Biochemist: The target is ribonuclease VapC from Acidobacteriota: MSVGRKPSVSSPVVLDTSAIVALLDEEPGADLVRSVIFNAAISAVTLAEAYSILSKRGQDGIAALSEIRFAIEHVIPFTEDQAETAGALRGPTKHAGLSLGDRACIALAIALGVELYTADRIWATLNLPCTIKLIR

The starting antibody Fv, numbered sequentially along each chain, is: VH: EVQLVESGGGLVQPKGSLKLSCAASGFEFEDVWANWVRQAPGKGLEWVARIRPKSDGNVTYYADSVKDRFTISRDDSQSMLYLQMNNLKTEDTAMYYCVRWHFEYWGQGTSVTVSS VL: DIQMTQSPASLSASVGETVTITCRASGNVRFFLAWFQQKQGKSPQLLVYNVNVLADGVPSRFSGSGSGTQYSLKINSLQPEDFGSYYCQHNGEKSTTFGGGTKLEIK

Structure prediction before any mutation:
């Protein structure tokens, strides 16, 4: 018989790179990311972006990402179906300058049918086929 | 429903051995870190060991008090966590809990008594 | 390893009072700071995680706060069911450390 109090068992939420960085750097919105991080999923592409950004900070950045990876239960592979979705997103998002990495993150949220948490306000203006939750 | 059920506790003499088990259900056990925590009678909580998910190579970590005497292991095909305890000492007497990754789920515990 | 120094070790209070339990870390715990409640004869239960996030089902009279090395659990309007032991915790990647505990007794 288990004893516990847990975060919600509902569908996970997806975090983009800006949400992860906001948590690490204690930016506005960090509290919201802390509240959902045990129920978060991230794309393997988002993880690669985070490593790229944080490795520039040397060993401290690598250690910080290891701690975040410890908190996040799900890292999801970038699949062929997701690649098709990310490709289809280029046209509708070109004017906003979304990178392939951004579109991979969005493709994951679409595939899972869940909310995507981001600090990037322009994503909320794009009529994306997933729900955008601004962390700030 | 998440469940963690410990077993294998009992009375054992000093320098003896005992193997604890924890049966997990209601989640994908292979995807999570898992822990053992103990509590001596009338005392506080003491973390004992943890093991990483299979995808991370099943790397293990131990409290200094049990290092080289205890071995944590897992069998993901059966959703089981284990704690092999060797060279037991009276100070290892405690309730032993199986605990999930974020310490959000605890088993009911299994009691170990090390006494002559 | 991070050491967690918890105080007080015991505390008596009346129903309706507000109490605060503190925990000092020997190093940076980032946001990996949690609080647990343990009633006599039961397994511990998560109350607060990531410094200030209430676990599911925890009444709003509980709150966590802190930063750096100093953290607190506050219980407003103490109820009879709050009697028991409380532990802070740092849950690091390579080890976990609990505070020494606080036994909360009703006057």

Structural biologist: All structures and binding outcomes here are computed rather than measured.

Biochemist: On the heavy chain, H:E104 pairs backbones with target R5. On the light chain, L:Y49 contacts target P7 and F38 and hydrogen-bonds to S35's backbone. Does H:E104V/L:Y49F weaken binding?

Structural biologist: Yes, it is predicted weaker. Both hydrogen bonds disappear and the pose shifts, breaking H:R100's salt bridge to E73. The missing hydroxyl may contribute. The start remains the incumbent.

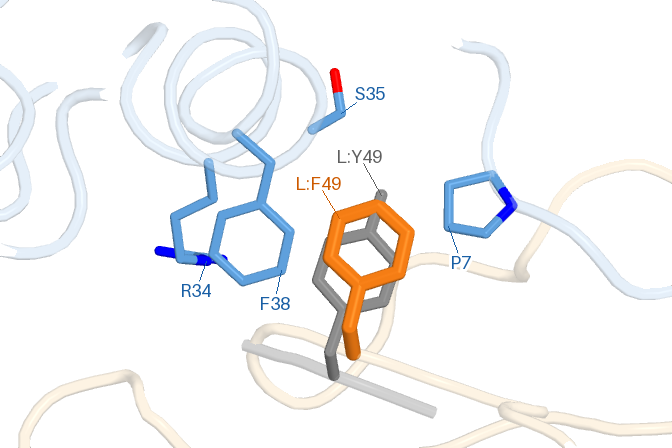
L:Y49F near P7, S35 and F38, with the old side chain gray, the new orange and target residues blue. Dashes in these pictures mark polar contacts in a single prediction; the text counts only contacts that most of the models share.

Biochemist: H:R100 pairs with E73, L:F31 nestles against L23, I37 and I68, L:F32 meets F70, and L:D56 meets K6. After H:R100N/L:F31V/L:F32Y/L:D56G, is binding more or less avid?

Structural biologist: Far less, by prediction. No reliable pose emerges, though valine plausibly underfills L:F31's hydrophobic site.

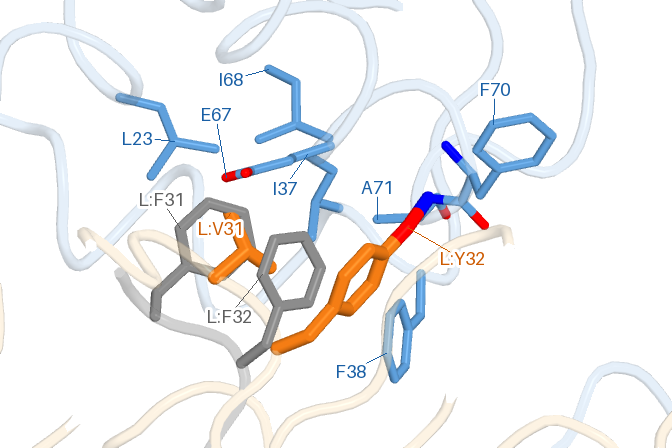
L:F32Y and L:F31V with L23, I37, I68 and F70.

Biochemist: H:Y105 rests against G4 and K6, and L:Y49 against P7 and F38. Does H:Y105E/L:Y49K grip more firmly than the incumbent?

Structural biologist: No, less firmly in the model. Glutamate finds no lasting partner, lysine keeps only F38, and the pose moves. Charges probably replace these rings poorly.

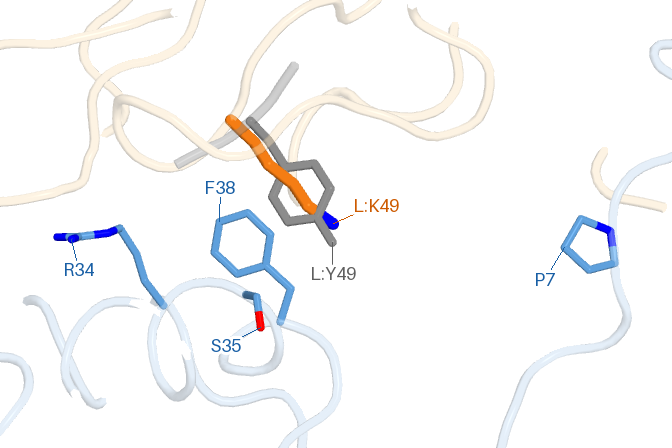
L:Y49K near P7, S35 and F38.

Biochemist: H:E104 bonds to R5 and L:V53 contacts S35, while L:N52 grazes D31 and R34, and L:G92 grazes F70. Does H:E104R/L:N52H/L:V53H/L:G92V leave binding unchanged?

Structural biologist: No, predicted binding drops sharply. Without a trustworthy pose, the cause is unclear.

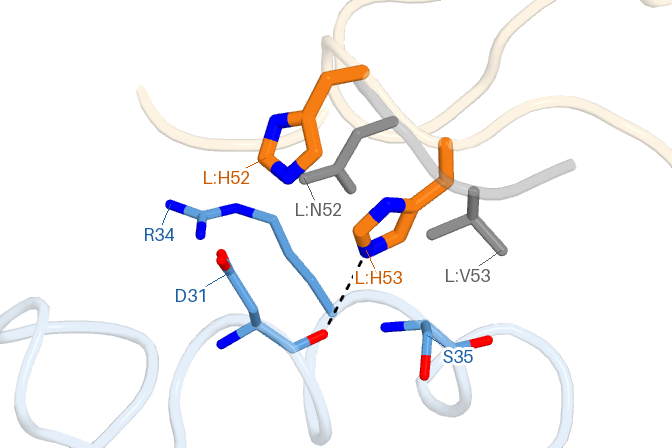
L:V53H and L:N52H with D31, R34 and S35.

Biochemist: H:D56, in CDR-H2, only brushes R69, and L:N91 lies against F70. Does H:D56R/L:N91G loosen the hold?

Structural biologist: No, the predicted hold becomes firmer, making this the incumbent. Arginine reaches the backbone of R69 and I72, probably capping free carbonyls at the helix end. Glycine makes little contact but may free space around F70, whose backbone now bonds to H:H102 instead of H:W101. H:R100 loses its salt bridge.

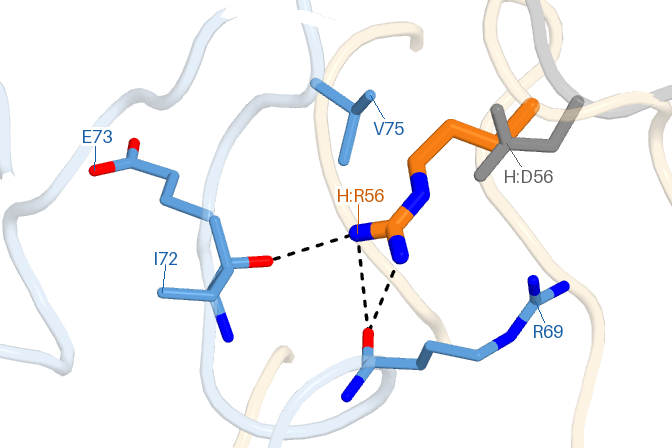
H:D56R with R69, I72 and E73, the old binder overlaid on the new pose.

Biochemist: H:W33 leans on F70, and H:R56 makes those backbone bonds. Does H:W33I/H:R56W make a weaker binder?

Structural biologist: Yes, much weaker, as modelled. Isoleucine scarcely reaches F70. Tryptophan lies against R69 and V75 without arginine's hydrogen bonds, a likely cost.

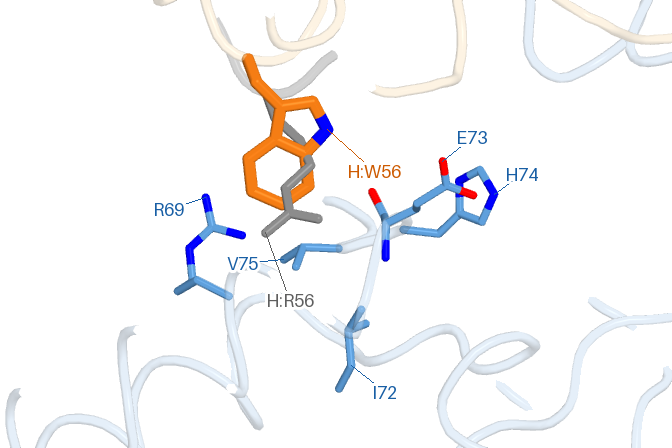
H:R56W near R69, I72 and V75.

Biochemist: H:G26 and H:R100 lack steady contacts, H:R56 bonds to R69 and I72, and L:F31 sits among L23, L24, I37 and I68. Is H:G26K/H:R56K/H:R100Y/L:F31Y more or less avid?

Structural biologist: Far less, the prediction suggests. The pose shifts, H:K56 bonds to E73's backbone instead, and L:Y31 leaves the hydrophobic site for E26. Burying a hydroxyl there is probably costly. The other two remain unengaged.

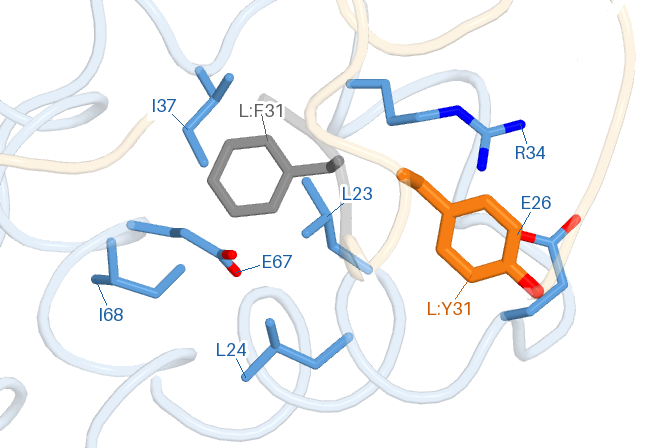
L:F31Y with L23, L24, E26, I37 and I68.

Biochemist: H:F103 contacts F70, and L:V53 contacts R34 and S35. Is the target bound more firmly with H:F103I/L:V53Y?

Structural biologist: No, much less firmly in the model. Tyrosine bonds to D31's backbone, but L:N52 loses its bond to D31. Isoleucine lets go of F70, suggesting the aromatic contact matters.

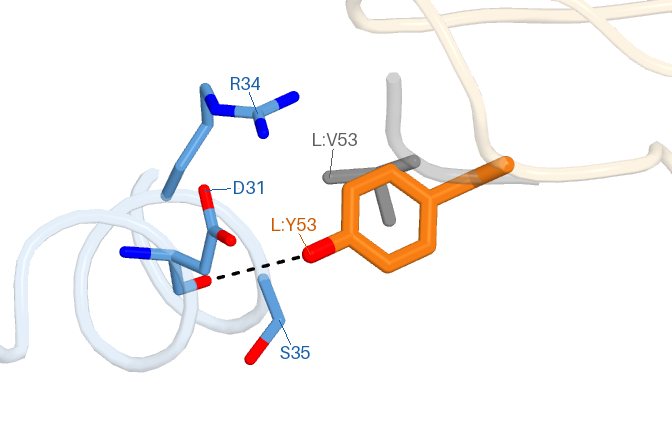
L:V53Y beside D31, R34 and S35.

Biochemist: H:R50 touches F70, and L:Y49 now touches F38. Is binding unchanged by H:R50T/L:Y49L?

Structural biologist: No, computed binding falls steeply. Leucine keeps F38, but the pose shifts, and H:H102 loses its bond to F70. Threonine seems too short to reach F70.

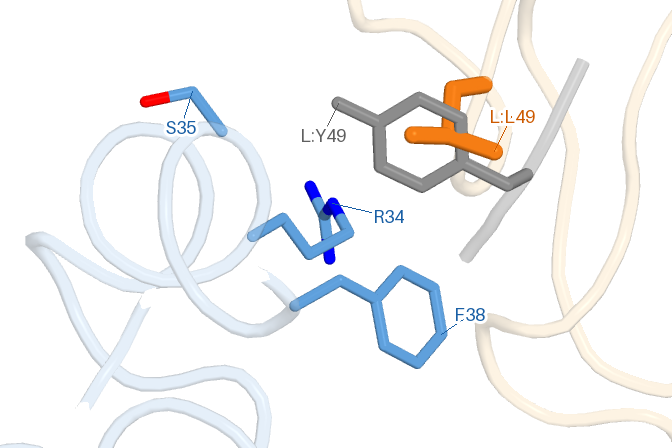
L:Y49L near R34, S35 and F38.

Biochemist: In CDR-L1, L:V29 skims E67, while L:F32 contacts F38, E67, F70 and A71. Does L:V29I/L:F32M reduce the hold?

Structural biologist: No, it is predicted firmer and becomes the incumbent. The contacts stay the same, so they don't explain the gain; perhaps flexible methionine fits more easily.

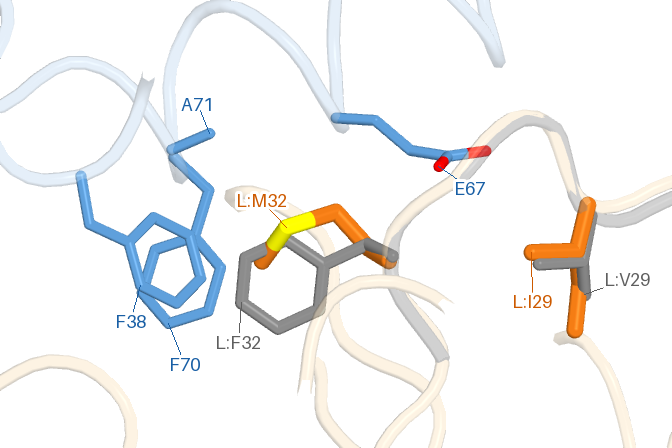
L:F32M and L:V29I with F38, E67, F70 and A71.

Biochemist: H:Y105 now just grazes K6, and L:F31 fills its hydrophobic site. Does H:Y105F/L:F31L weaken binding?

Structural biologist: Yes, by prediction. H:F105 meets G4 and R5, but leucine, while keeping L23 and I37, gives up L24, I68 and A71. Again, the site seems to prefer phenylalanine.

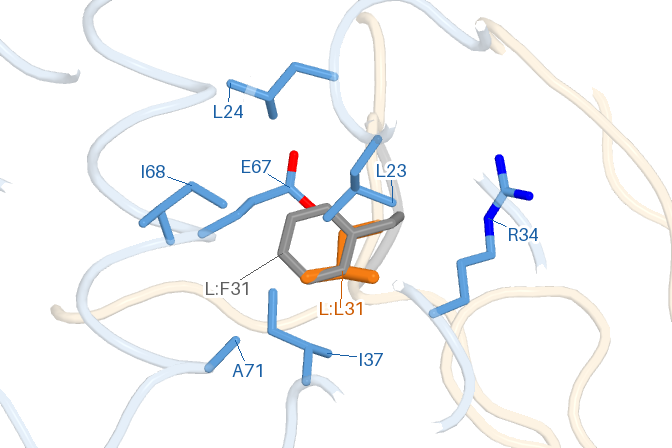
L:F31L with L23, L24, I37, I68 and A71.

Biochemist: L:I29 skims E67, and L:M32 contacts F38, E67, F70 and A71. After L:I29R/L:M32L, is binding more or less avid?

Structural biologist: Apparently neither; the prediction is about level, so the incumbent stays. Arginine hardly engages and leucine loses A71. In a shifted pose, H:W101 takes over H:H102's bond to F70, possibly compensating.

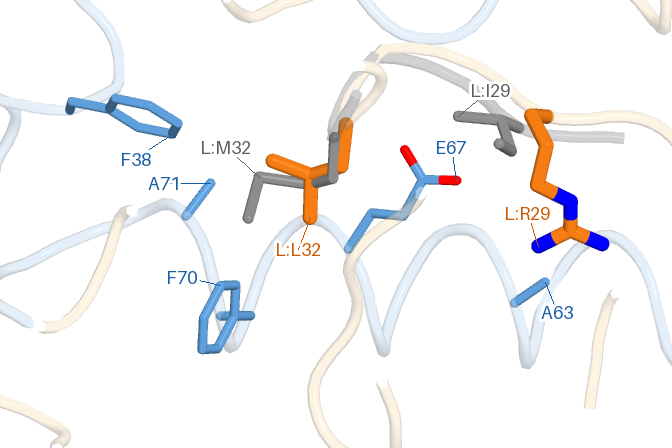
L:M32L and L:I29R near F38, E67, F70 and A71.

Biochemist: H:W33 contacts F70, H:E104 contacts K6, L:M32 spans F38 and the E67 helix, and L:G92 brushes S66 and F70. Does H:W33M/H:E104D/L:M32S/L:G92S bind more firmly?

Structural biologist: Yes, in the model, and it becomes the incumbent. H:M33 keeps F70 and adds a backbone bond to E73, which also gains a salt bridge from H:R52. L:S32 retains only E67, backbone bond included, while H:D104 and L:S92 make glancing contacts. Engaging E73 may explain the gain, but no substitution is isolated.

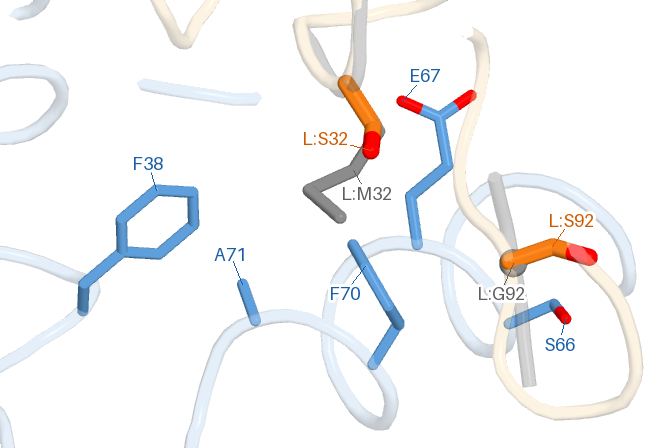
L:M32S and L:G92S with S66, E67 and F70.

Biochemist: H:H102 bonds to F70 and A71, L:R30 forms salt bridges with D60 and E67, L:V53 contacts R34 and S35, and L:G91 grazes F70. Does H:H102Y/L:R30V/L:V53W/L:G91E leave binding unchanged?

Structural biologist: No, predicted binding goes down. Tyrosine preserves histidine's contacts, tryptophan adds bonds to D31, and glutamate meets F70. But valine forfeits both salt bridges and H:M33 releases E73, losses that probably dominate.

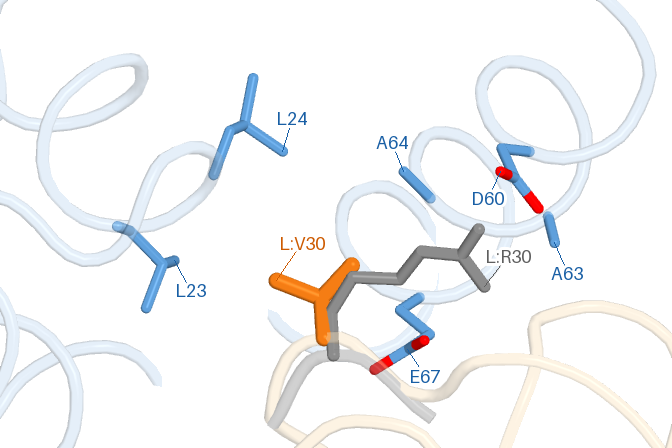
L:R30V near L24, D60, A64 and E67.

Biochemist: H:D31 bonds through its backbone to target H74, and H:R50 touches F70. Does H:D31L/H:R50M loosen the hold?

Structural biologist: No, the modelled hold is about the same, and the incumbent stands. Leucine keeps the bond and adds V9, perhaps offsetting methionine's fainter contact with F70.

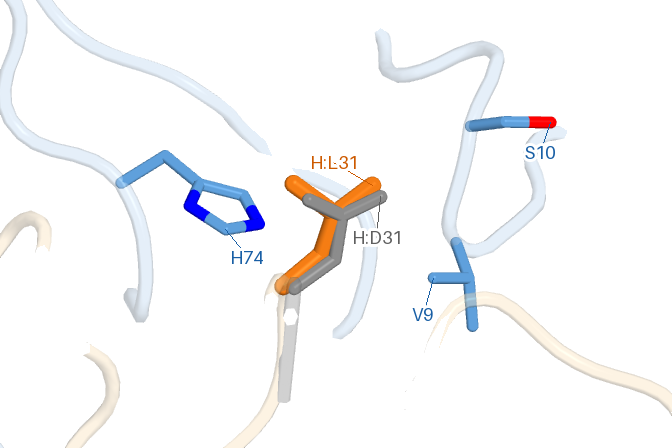
H:D31L with V9, S10 and H74.

Biochemist: H:D31 has that bond to H74, and L:S92 brushes S66 and F70. Is H:D31S/L:S92E a weaker binder?

Structural biologist: No, predicted binding is essentially unchanged, so neither is kept. The backbone bond survives again, apparently indifferent to the side chain. Glutamate's new hydrogen bond to S66 brings no evident net gain.

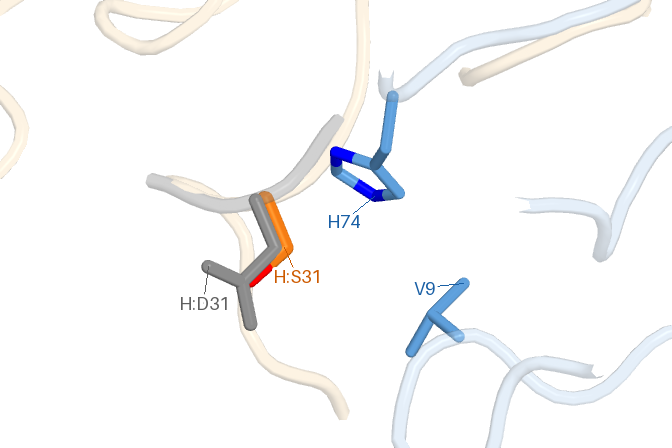
H:D31S beside V9 and H74.

Biochemist: H:F27 has no steady contact, and H:Y105 now rests on R5. Is H:F27L/H:Y105R more or less avid?

Structural biologist: Neither, the prediction suggests, so the incumbent stays. Neither new residue engages the target, implying that this R5 contact contributes little.

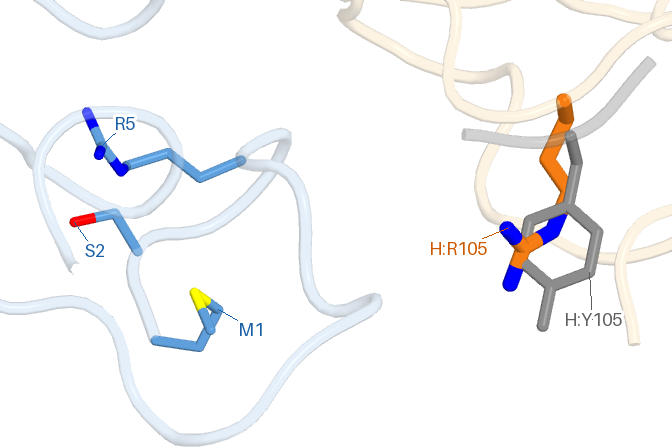
H:Y105R near M1, S2 and R5.

Biochemist: Which candidate is best overall?

Structural biologist: The one carrying H:W33M/H:D56R/H:E104D/L:V29I/L:F32S/L:N91G/L:G92S, predicted to bind far better than the start, with a confidently modelled interface: VH: EVQLVESGGGLVQPKGSLKLSCAASGFEFEDVMANWVRQAPGKGLEWVARIRPKSRGNVTYYADSVKDRFTISRDDSQSMLYLQMNNLKTEDTAMYYCVRWHFDYWGQGTSVTVSS VL: DIQMTQSPASLSASVGETVTITCRASGNIRFSLAWFQQKQGKSPQLLVYNVNVLADGVPSRFSGSGSGTQYSLKINSLQPEDFGSYYCQHGSEKSTTFGGGTKLEIK

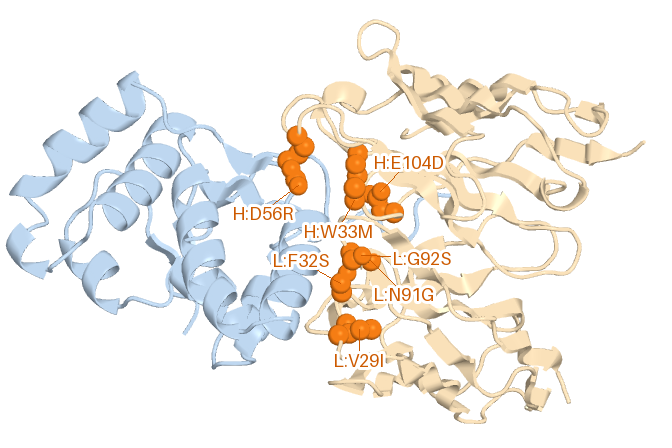
The final complex, target pale blue and binder pale orange, with side chains differing from the start as orange spheres.

Biochemist: What does this target want from a binder?

Structural biologist: Substitutions came in groups, so these are inferences. The predictions favor phenylalanine at L:31 for the hydrophobic site of L23, L24, I37 and I68, and arginine at L:30 for acidic D60 and E67. At the helix end, they favor H:R56 bonding to backbone and H:R52 pairing with E73. H:M33, H:H102 and H:F103 surround F70, while L:Y49 and H:W101 cover P7 and F38.

H:31 and L:32, which bond through their backbones, accept several side chains. The predictions discourage shrinking or hydroxylating L:F31, replacing L:Y49 or H:R56, and enlarging L:V53, even when that adds a hydrogen bond.